# Interface mutations in a minibinder against a polysaccharide pyruvyl transferase domain-containing protein

The starting design is a helical minibinder of 67 residues that cannot be placed reliably on its target, a polysaccharide pyruvyl transferase domain-containing protein from Candidatus Gottesmanbacteria. All structures and outcomes here are computed, and none has been measured in a laboratory.

Target sequence, possibly a single domain: MKKIIYCLGNEVVDIDSLPLKMMPYLSKKFPQINFLPFDPTESTETGNKMIFLDTVFGIKKIKLITDLKNLSLSPRNSVHDYDLPLYLGLMLKLKKIKEFTVIGLPVNYPLKKALKEVSPYIKDI

Starting design: DIREFFEWLMDIPGFSPKEREFLDELIKNVDNGDEDEVFRMIKNADYSEFSPKFQFALKMILKALEQ

Structure prediction before any mutation:
Amino acid sequence: MKKIIYCLGNEVVDIDSLPLKMMPYLSKKFPQINFLPFDPTESTETGNKMIFLDTVFGIKKIKLITDLKNLSLSPRNSVHDYDLPLYLGLMLKLKKIKEFTVIGLPVNYPLKKALKEVSPYIKDI
Amino acid sequence: DIREFFEWLMDIPGFSPKEREFLDELIKNVDNGDEDEVFRMIKNADYSEFSPKFQFALKMILKALEQ
């Protein structure tokens, strides 16, 4: 089965649009990977690990985040209607997954720069 | 373990006193072994009193309980 990277955000909210805007380009570059919009109300995970592409406050360059502590650095996340730390906390506590990786994108990061710089992280996942 | 999840939620900053009271009642019912009351509380709650984040958490728990 293809590896899945879940992309968070909302295309109509500019500061929250980058992961979804990247999807068609990333799908073309990495056809072996399935880039899907994340919908937490649908139970579609089939592995022990989930991988996300998300806009994250407080970073200046793309960063891999694998610890809930680092995701809860912003108690109010005005970028999303949905709280990824809450979702991941639930999934880990209920043993629905064993681990996760969030590929964190800085707020207001240019699309072309993000596409270039994210590629090494995606290759190694 | 659902009790561990409710306790973890209690430690999250930003939930209202009403939301924390609801969690405390859920924990009491778990401690009393009354899983039917836990289910009934979550299913029948007035979600309009709760934040979107808290509503999401309860909906995920409800989904887990139905499995």

Each trial mutates the working design, the best binder up to that point.

## 1. F56K

F56K is predicted to strengthen binding and enters the working design. The binder now takes a defined position, with Lys56, in its fourth helix, lying against target Thr41 and forming a salt bridge with target Asp83. Charge pairing, which phenylalanine cannot offer, plausibly helps to locate the helix.

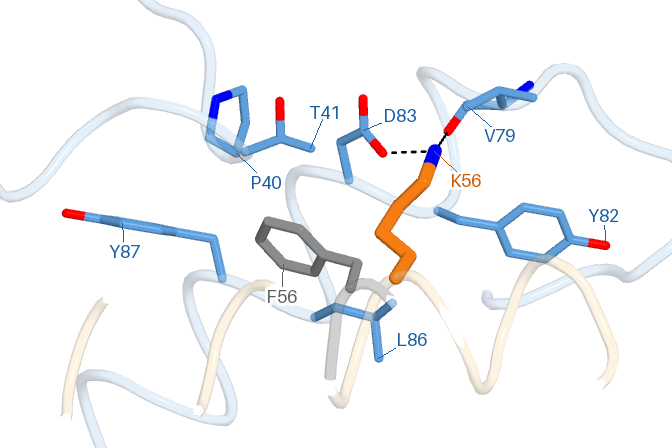
F56K, with the old side chain gray, the new one orange and target residues, including Thr41 and Asp83, blue. Each close-up shows one of several predicted models, with close polar atoms joined by dashes; the text follows the consensus of the predictions, so the two can differ.

## 2. I2V and A64G

Together, I2V and A64G underperform the working design in silico and are discarded. Binder Ile2, in the first helix, rests on target Leu94, while binder Ala64, in the fourth, grazes target Leu90, Met91 and Leu94. With both shortened, the placement becomes uncertain. Lost nonpolar surface or glycine's flexibility could be responsible.

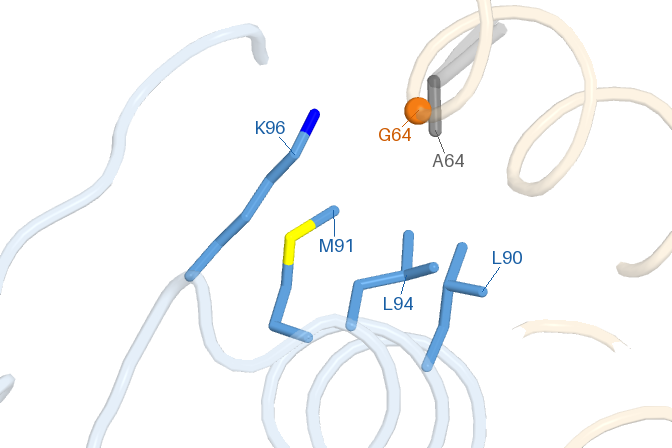
A64G beside target Leu90, Met91 and Leu94.

## 3. K63R

K63R leaves predicted binding about the same and is not kept. In the fourth helix, arginine preserves lysine's salt bridge with target Glu42 and its contact with target Thr44, as the shared charge would suggest. It adds a hydrogen bond to the backbone of target Thr41, but binder Trp8 loses contact with target Lys93.

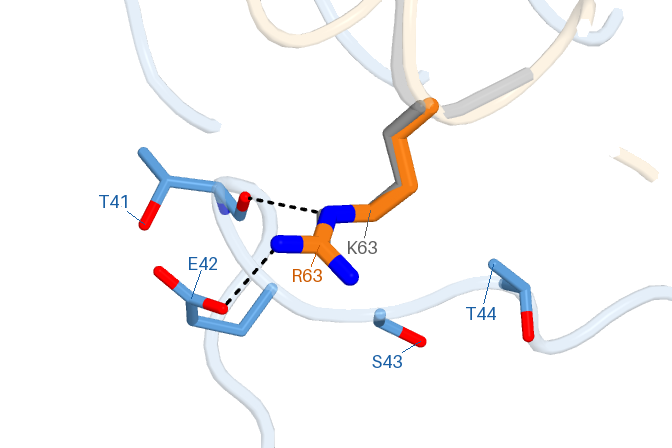
K63R with target Thr41, Glu42 and Thr44.

## 4. K53A and M60A

The pair K53A and M60A is predicted to weaken binding greatly and is dropped. In the fourth helix, binder Lys53 leans on target Tyr82, and binder Met60 nestles among target Pro40, Thr41, Asp83, Leu86 and Tyr87. The mutant has no dependable placement. Alanine probably cannot fill methionine's site, although the two losses are not separated.

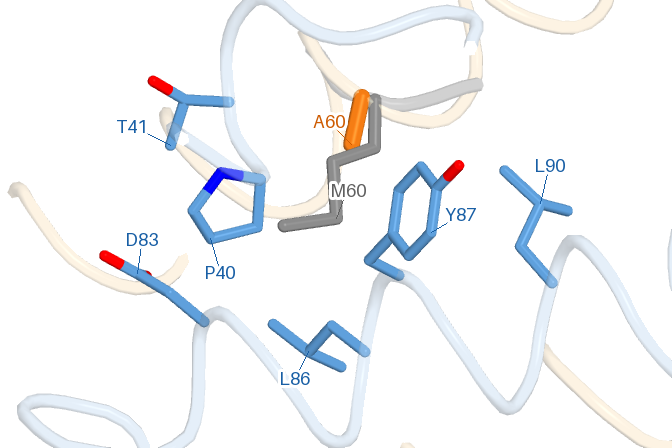
M60A among target Pro40, Thr41, Asp83, Leu86 and Tyr87.

## 5. K56H

K56H underperforms in silico, so lysine stays. The pose in which binder Lys56 meets target Thr41 and Asp83 gives way to an uncertain one. Histidine is shorter and mostly neutral, and the interface at this stage may depend on the salt bridge to that aspartate.

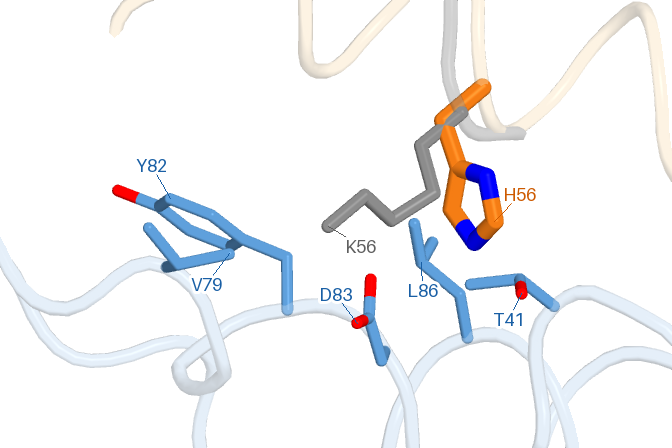
K56H near target Thr41 and Asp83.

## 6. K53L and A64V

With K53L and A64V, the binder outperforms the working design in silico and replaces it. Binder Leu53 keeps the contact with target Tyr82 and adds target Leu86. Binder Val64 settles against target Leu94, which alanine only brushed. Both changes appear to suit this nonpolar surface, and neither can be credited alone.

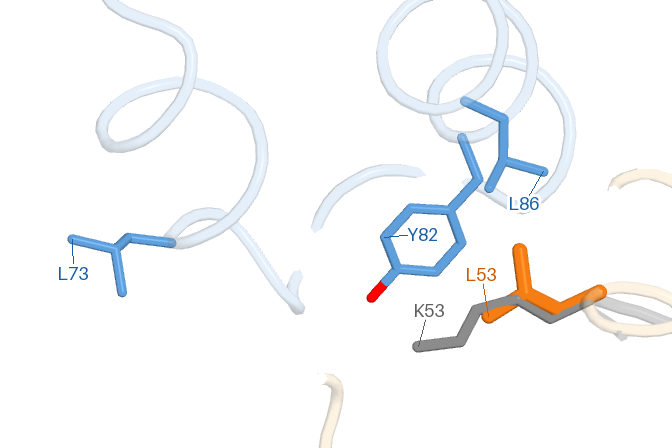
K53L with target Leu73, Tyr82 and Leu86.

## 7. E4H, F5D and L9I

Combining E4H, F5D and L9I is predicted to weaken binding sharply, and none is retained. In the first helix, binder Glu4 touches target Lys93, and binder Phe5 covers target Gly89, Leu90 and Lys93. Their replacements make no lasting contact. Binder position 9 trades a glancing contact with target Leu86 for packing against target Gly89.

The binder shifts, losing its backbone hydrogen bond to target Lys93. Its Ile2 moves from target Leu94 to Leu92, and its Trp8 from target Leu86 to Ser72 and Pro85. Putting a charge in place of a packed aromatic ring is a likely, though unisolated, cause.

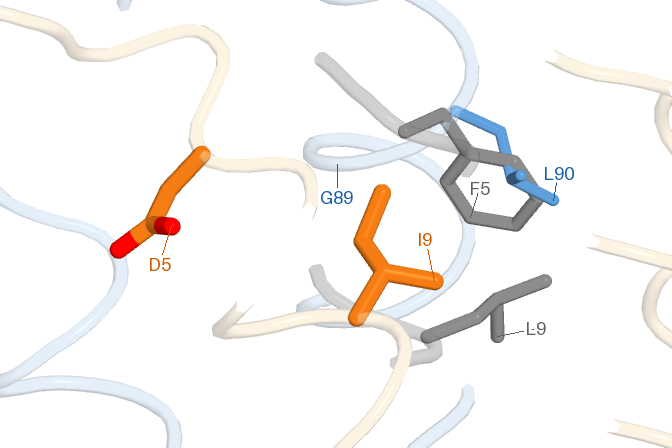
F5D and L9I near target Gly89 and Leu90, with the old binder laid onto the new pose.

## 8. E4P, L9I and K63G

A variant carrying E4P, L9I and K63G underperforms by a wide margin in silico and is set aside. The original side chains respectively meet target Lys93, skim target Leu86 and pair with target Glu42, whereas the mutant cannot be positioned with confidence. Proline and glycine may destabilize both contacting helices as well as removing interactions.

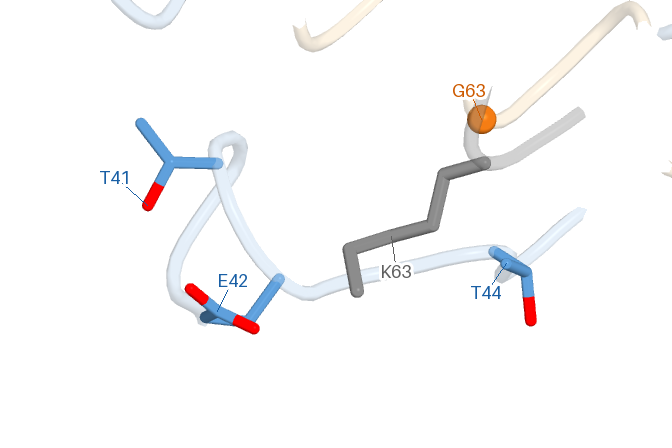
K63G beside target Thr41, Glu42 and Thr44.

## 9. E35D

E35D makes no appreciable difference in silico and is not adopted. Neither acid at this third-helix position holds a contact with the target. Binder Lys56 gains one with target Val79, without evident benefit.

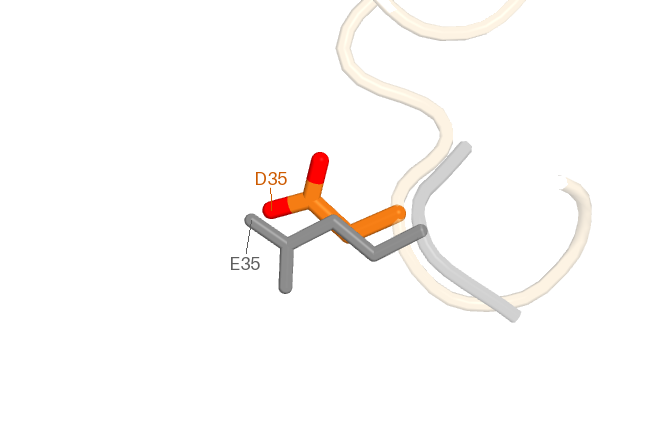
E35D, with no target residue near enough to draw.

## 10. I61L

I61L is predicted to strengthen binding and is carried forward. Both isomers sit against target Leu90 from the fourth helix, but binder Val64 now also engages target Met91. Leucine's different branching may let the helix fit this nonpolar patch more closely.

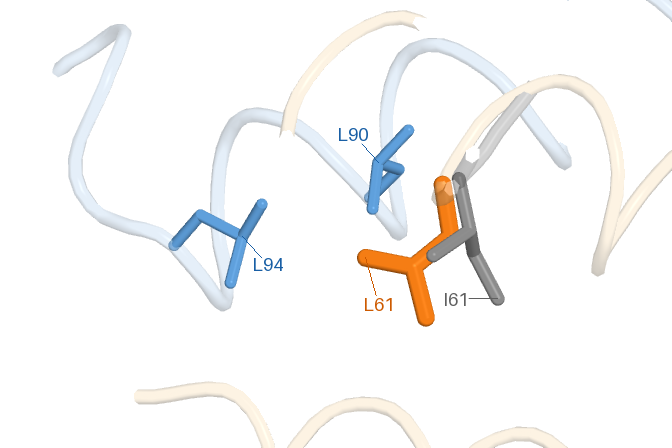
I61L with target Leu90 and Leu94.

## 11. D1S, E19D and K63R

The combination of D1S, E19D and K63R outperforms in silico and becomes the working design. Binder Ser1 retains the backbone-to-backbone hydrogen bond with target Lys93, and position 19, in the binder's second helix, remains outside the interface. Binder Arg63 keeps lysine's salt bridge to target Glu42 and contact with target Thr44.

A new hydrogen bond from binder Gln67 to target Thr44 may contribute. K63R alone was neutral in trial 3, so the gain cannot simply be assigned to arginine.

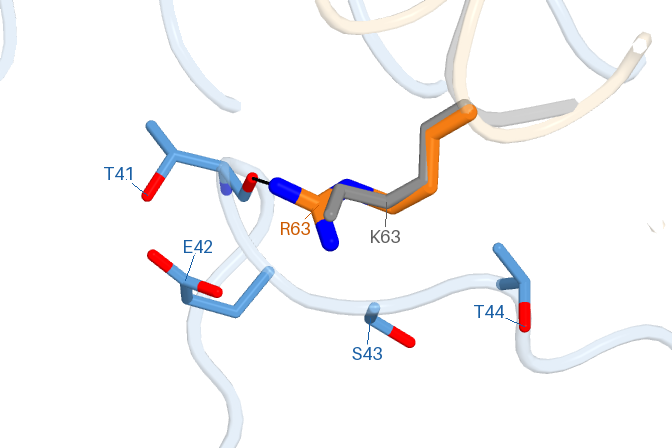
K63R alongside target Glu42, Ser43 and Thr44.

## 12. D11G

Predicted binding is essentially unchanged by D11G, which is not kept. Neither residue at this first-helix position engages the target consistently, which may explain the tolerance.

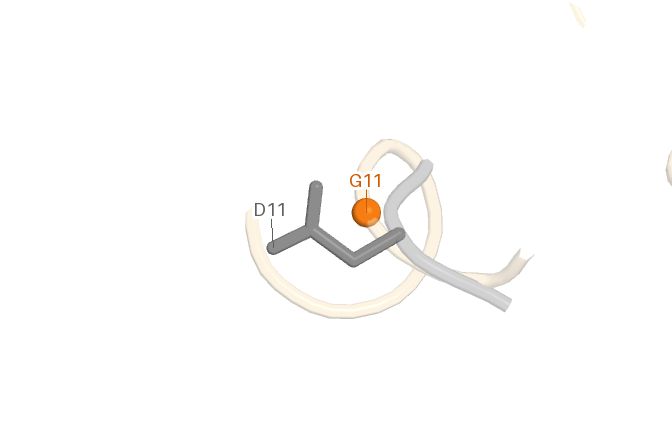
D11G, with no target residue within drawing distance.

## 13. D34N, S48G and A57G

D34N, S48G and A57G together roughly match the working design in silico and are left out. The first two lie in loops without stable target contacts. In the fourth helix, binder Ala57 rests on target Leu86, which glycine only skims, suggesting that the methyl group contributes little.

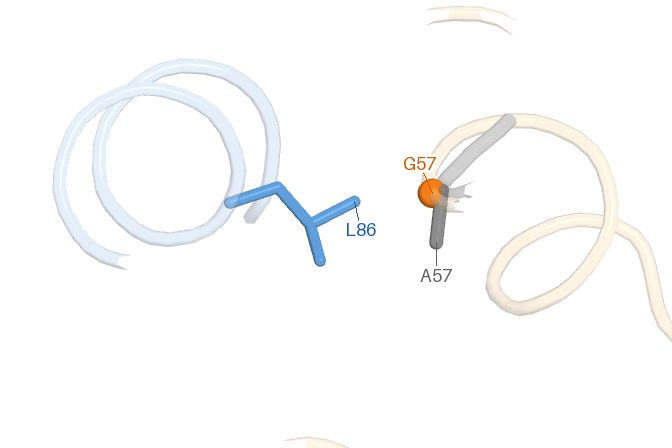
A57G next to target Leu86.

## 14. I2V and P52E

I2V with P52E is neutral in silico, and the working design stands. Valine preserves isoleucine's contact with target Leu94. Binder Glu52, unlike proline, reaches target Val79 from the fourth helix, as binder Lys56 now does. This tolerance of valine hints that A64G caused the loss in trial 2, though the backgrounds differ.

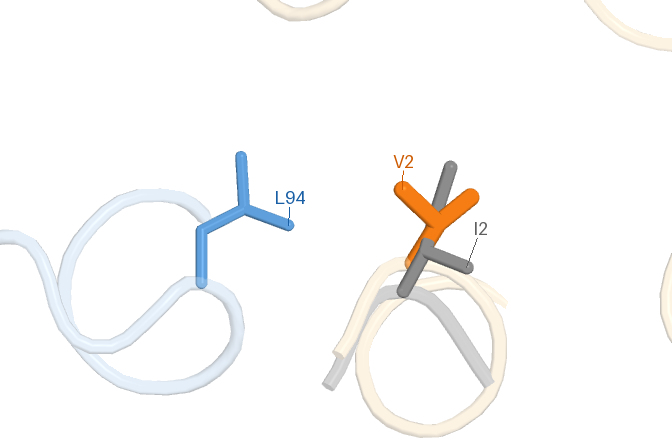
I2V beside target Leu94.

## 15. L53W, K56V and Q67L

Introducing L53W, K56V and Q67L leaves predicted binding level, and none is taken forward. Binder Trp53 keeps target Leu86 but loses target Tyr82. Binder Val56 exchanges the salt bridge with target Asp83 for packing against target Leu86. At the binder's end, Leu67 touches target Thr44 without glutamine's hydrogen bond. Nonpolar packing may compensate, or this more developed interface may no longer need those polar links.

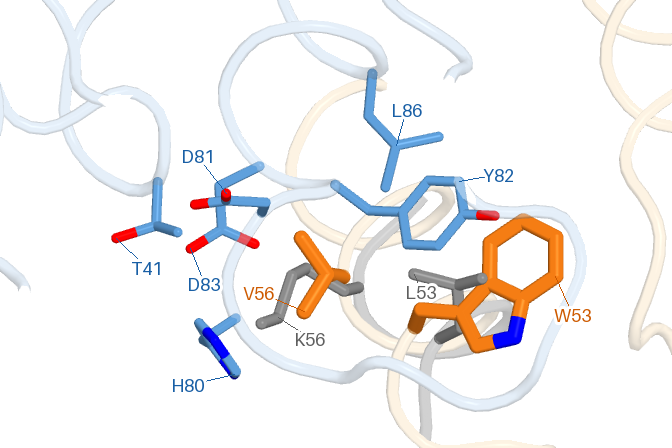
K56V and L53W near target Tyr82, Asp83 and Leu86.

## 16. A45V

A45V performs much like the working design in silico and is not retained. This loop position makes no persistent target contact with either side chain. The salt bridge between binder Arg63 and target Glu42 disappears, a change the local contacts do not explain.

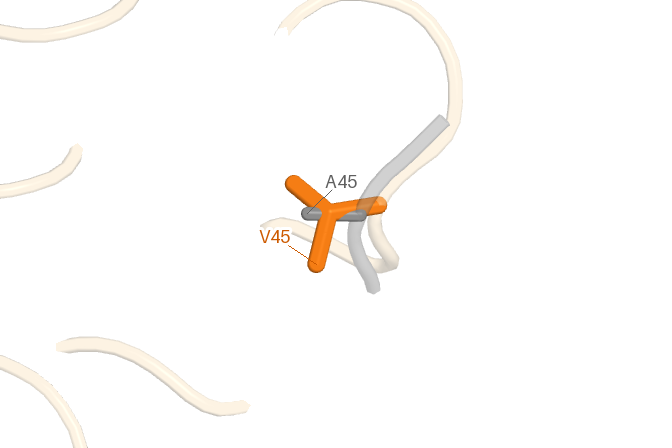
A45V, with no target residue close enough to show.

## The final design and what the target favors

The best design is the one from trial 11, carrying D1S, E19D, K53L, F56K, I61L, K63R and A64V. It far outperforms the start in silico, and its interface is predicted with confidence.

Final sequence: SIREFFEWLMDIPGFSPKDREFLDELIKNVDNGDEDEVFRMIKNADYSEFSPLFQKALKMLLRVLEQ

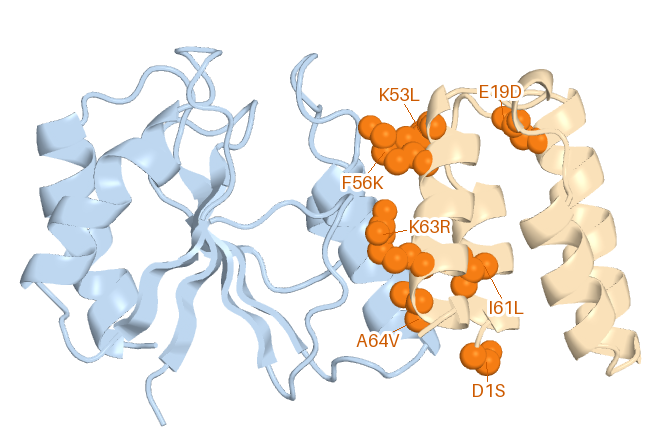
The final complex, with the target pale blue, the binder pale orange and side chains that differ from the start as orange spheres.

The predictions favor a binder whose first and fourth helices cover the target's nonpolar surface from Tyr82 to Leu94. On the binder's fourth helix, this means a long hydrophobic side chain at position 60, flanked by Leu53, Leu61 and Val64. On its first, it means aromatic Phe5 and Trp8, with isoleucine or valine at position 2. Of these, only Leu61 is tested alone, and Trp8 is supported by its contacts only.

At the polar edge, the predictions favor binder Lys56 over phenylalanine or histidine opposite target Asp83, although valine is tolerated later alongside other mutations. Lysine or arginine at binder position 63 suits target Glu42, and binder Gln67 can hydrogen-bond to target Thr44. None of these polar links appears indispensable once the interface is established.

The changes to avoid, judging from combined mutations, are trimming binder positions 53 and 60 to alanine, placing an acid at position 5, and introducing proline at position 4 or glycine at positions 63 or 64.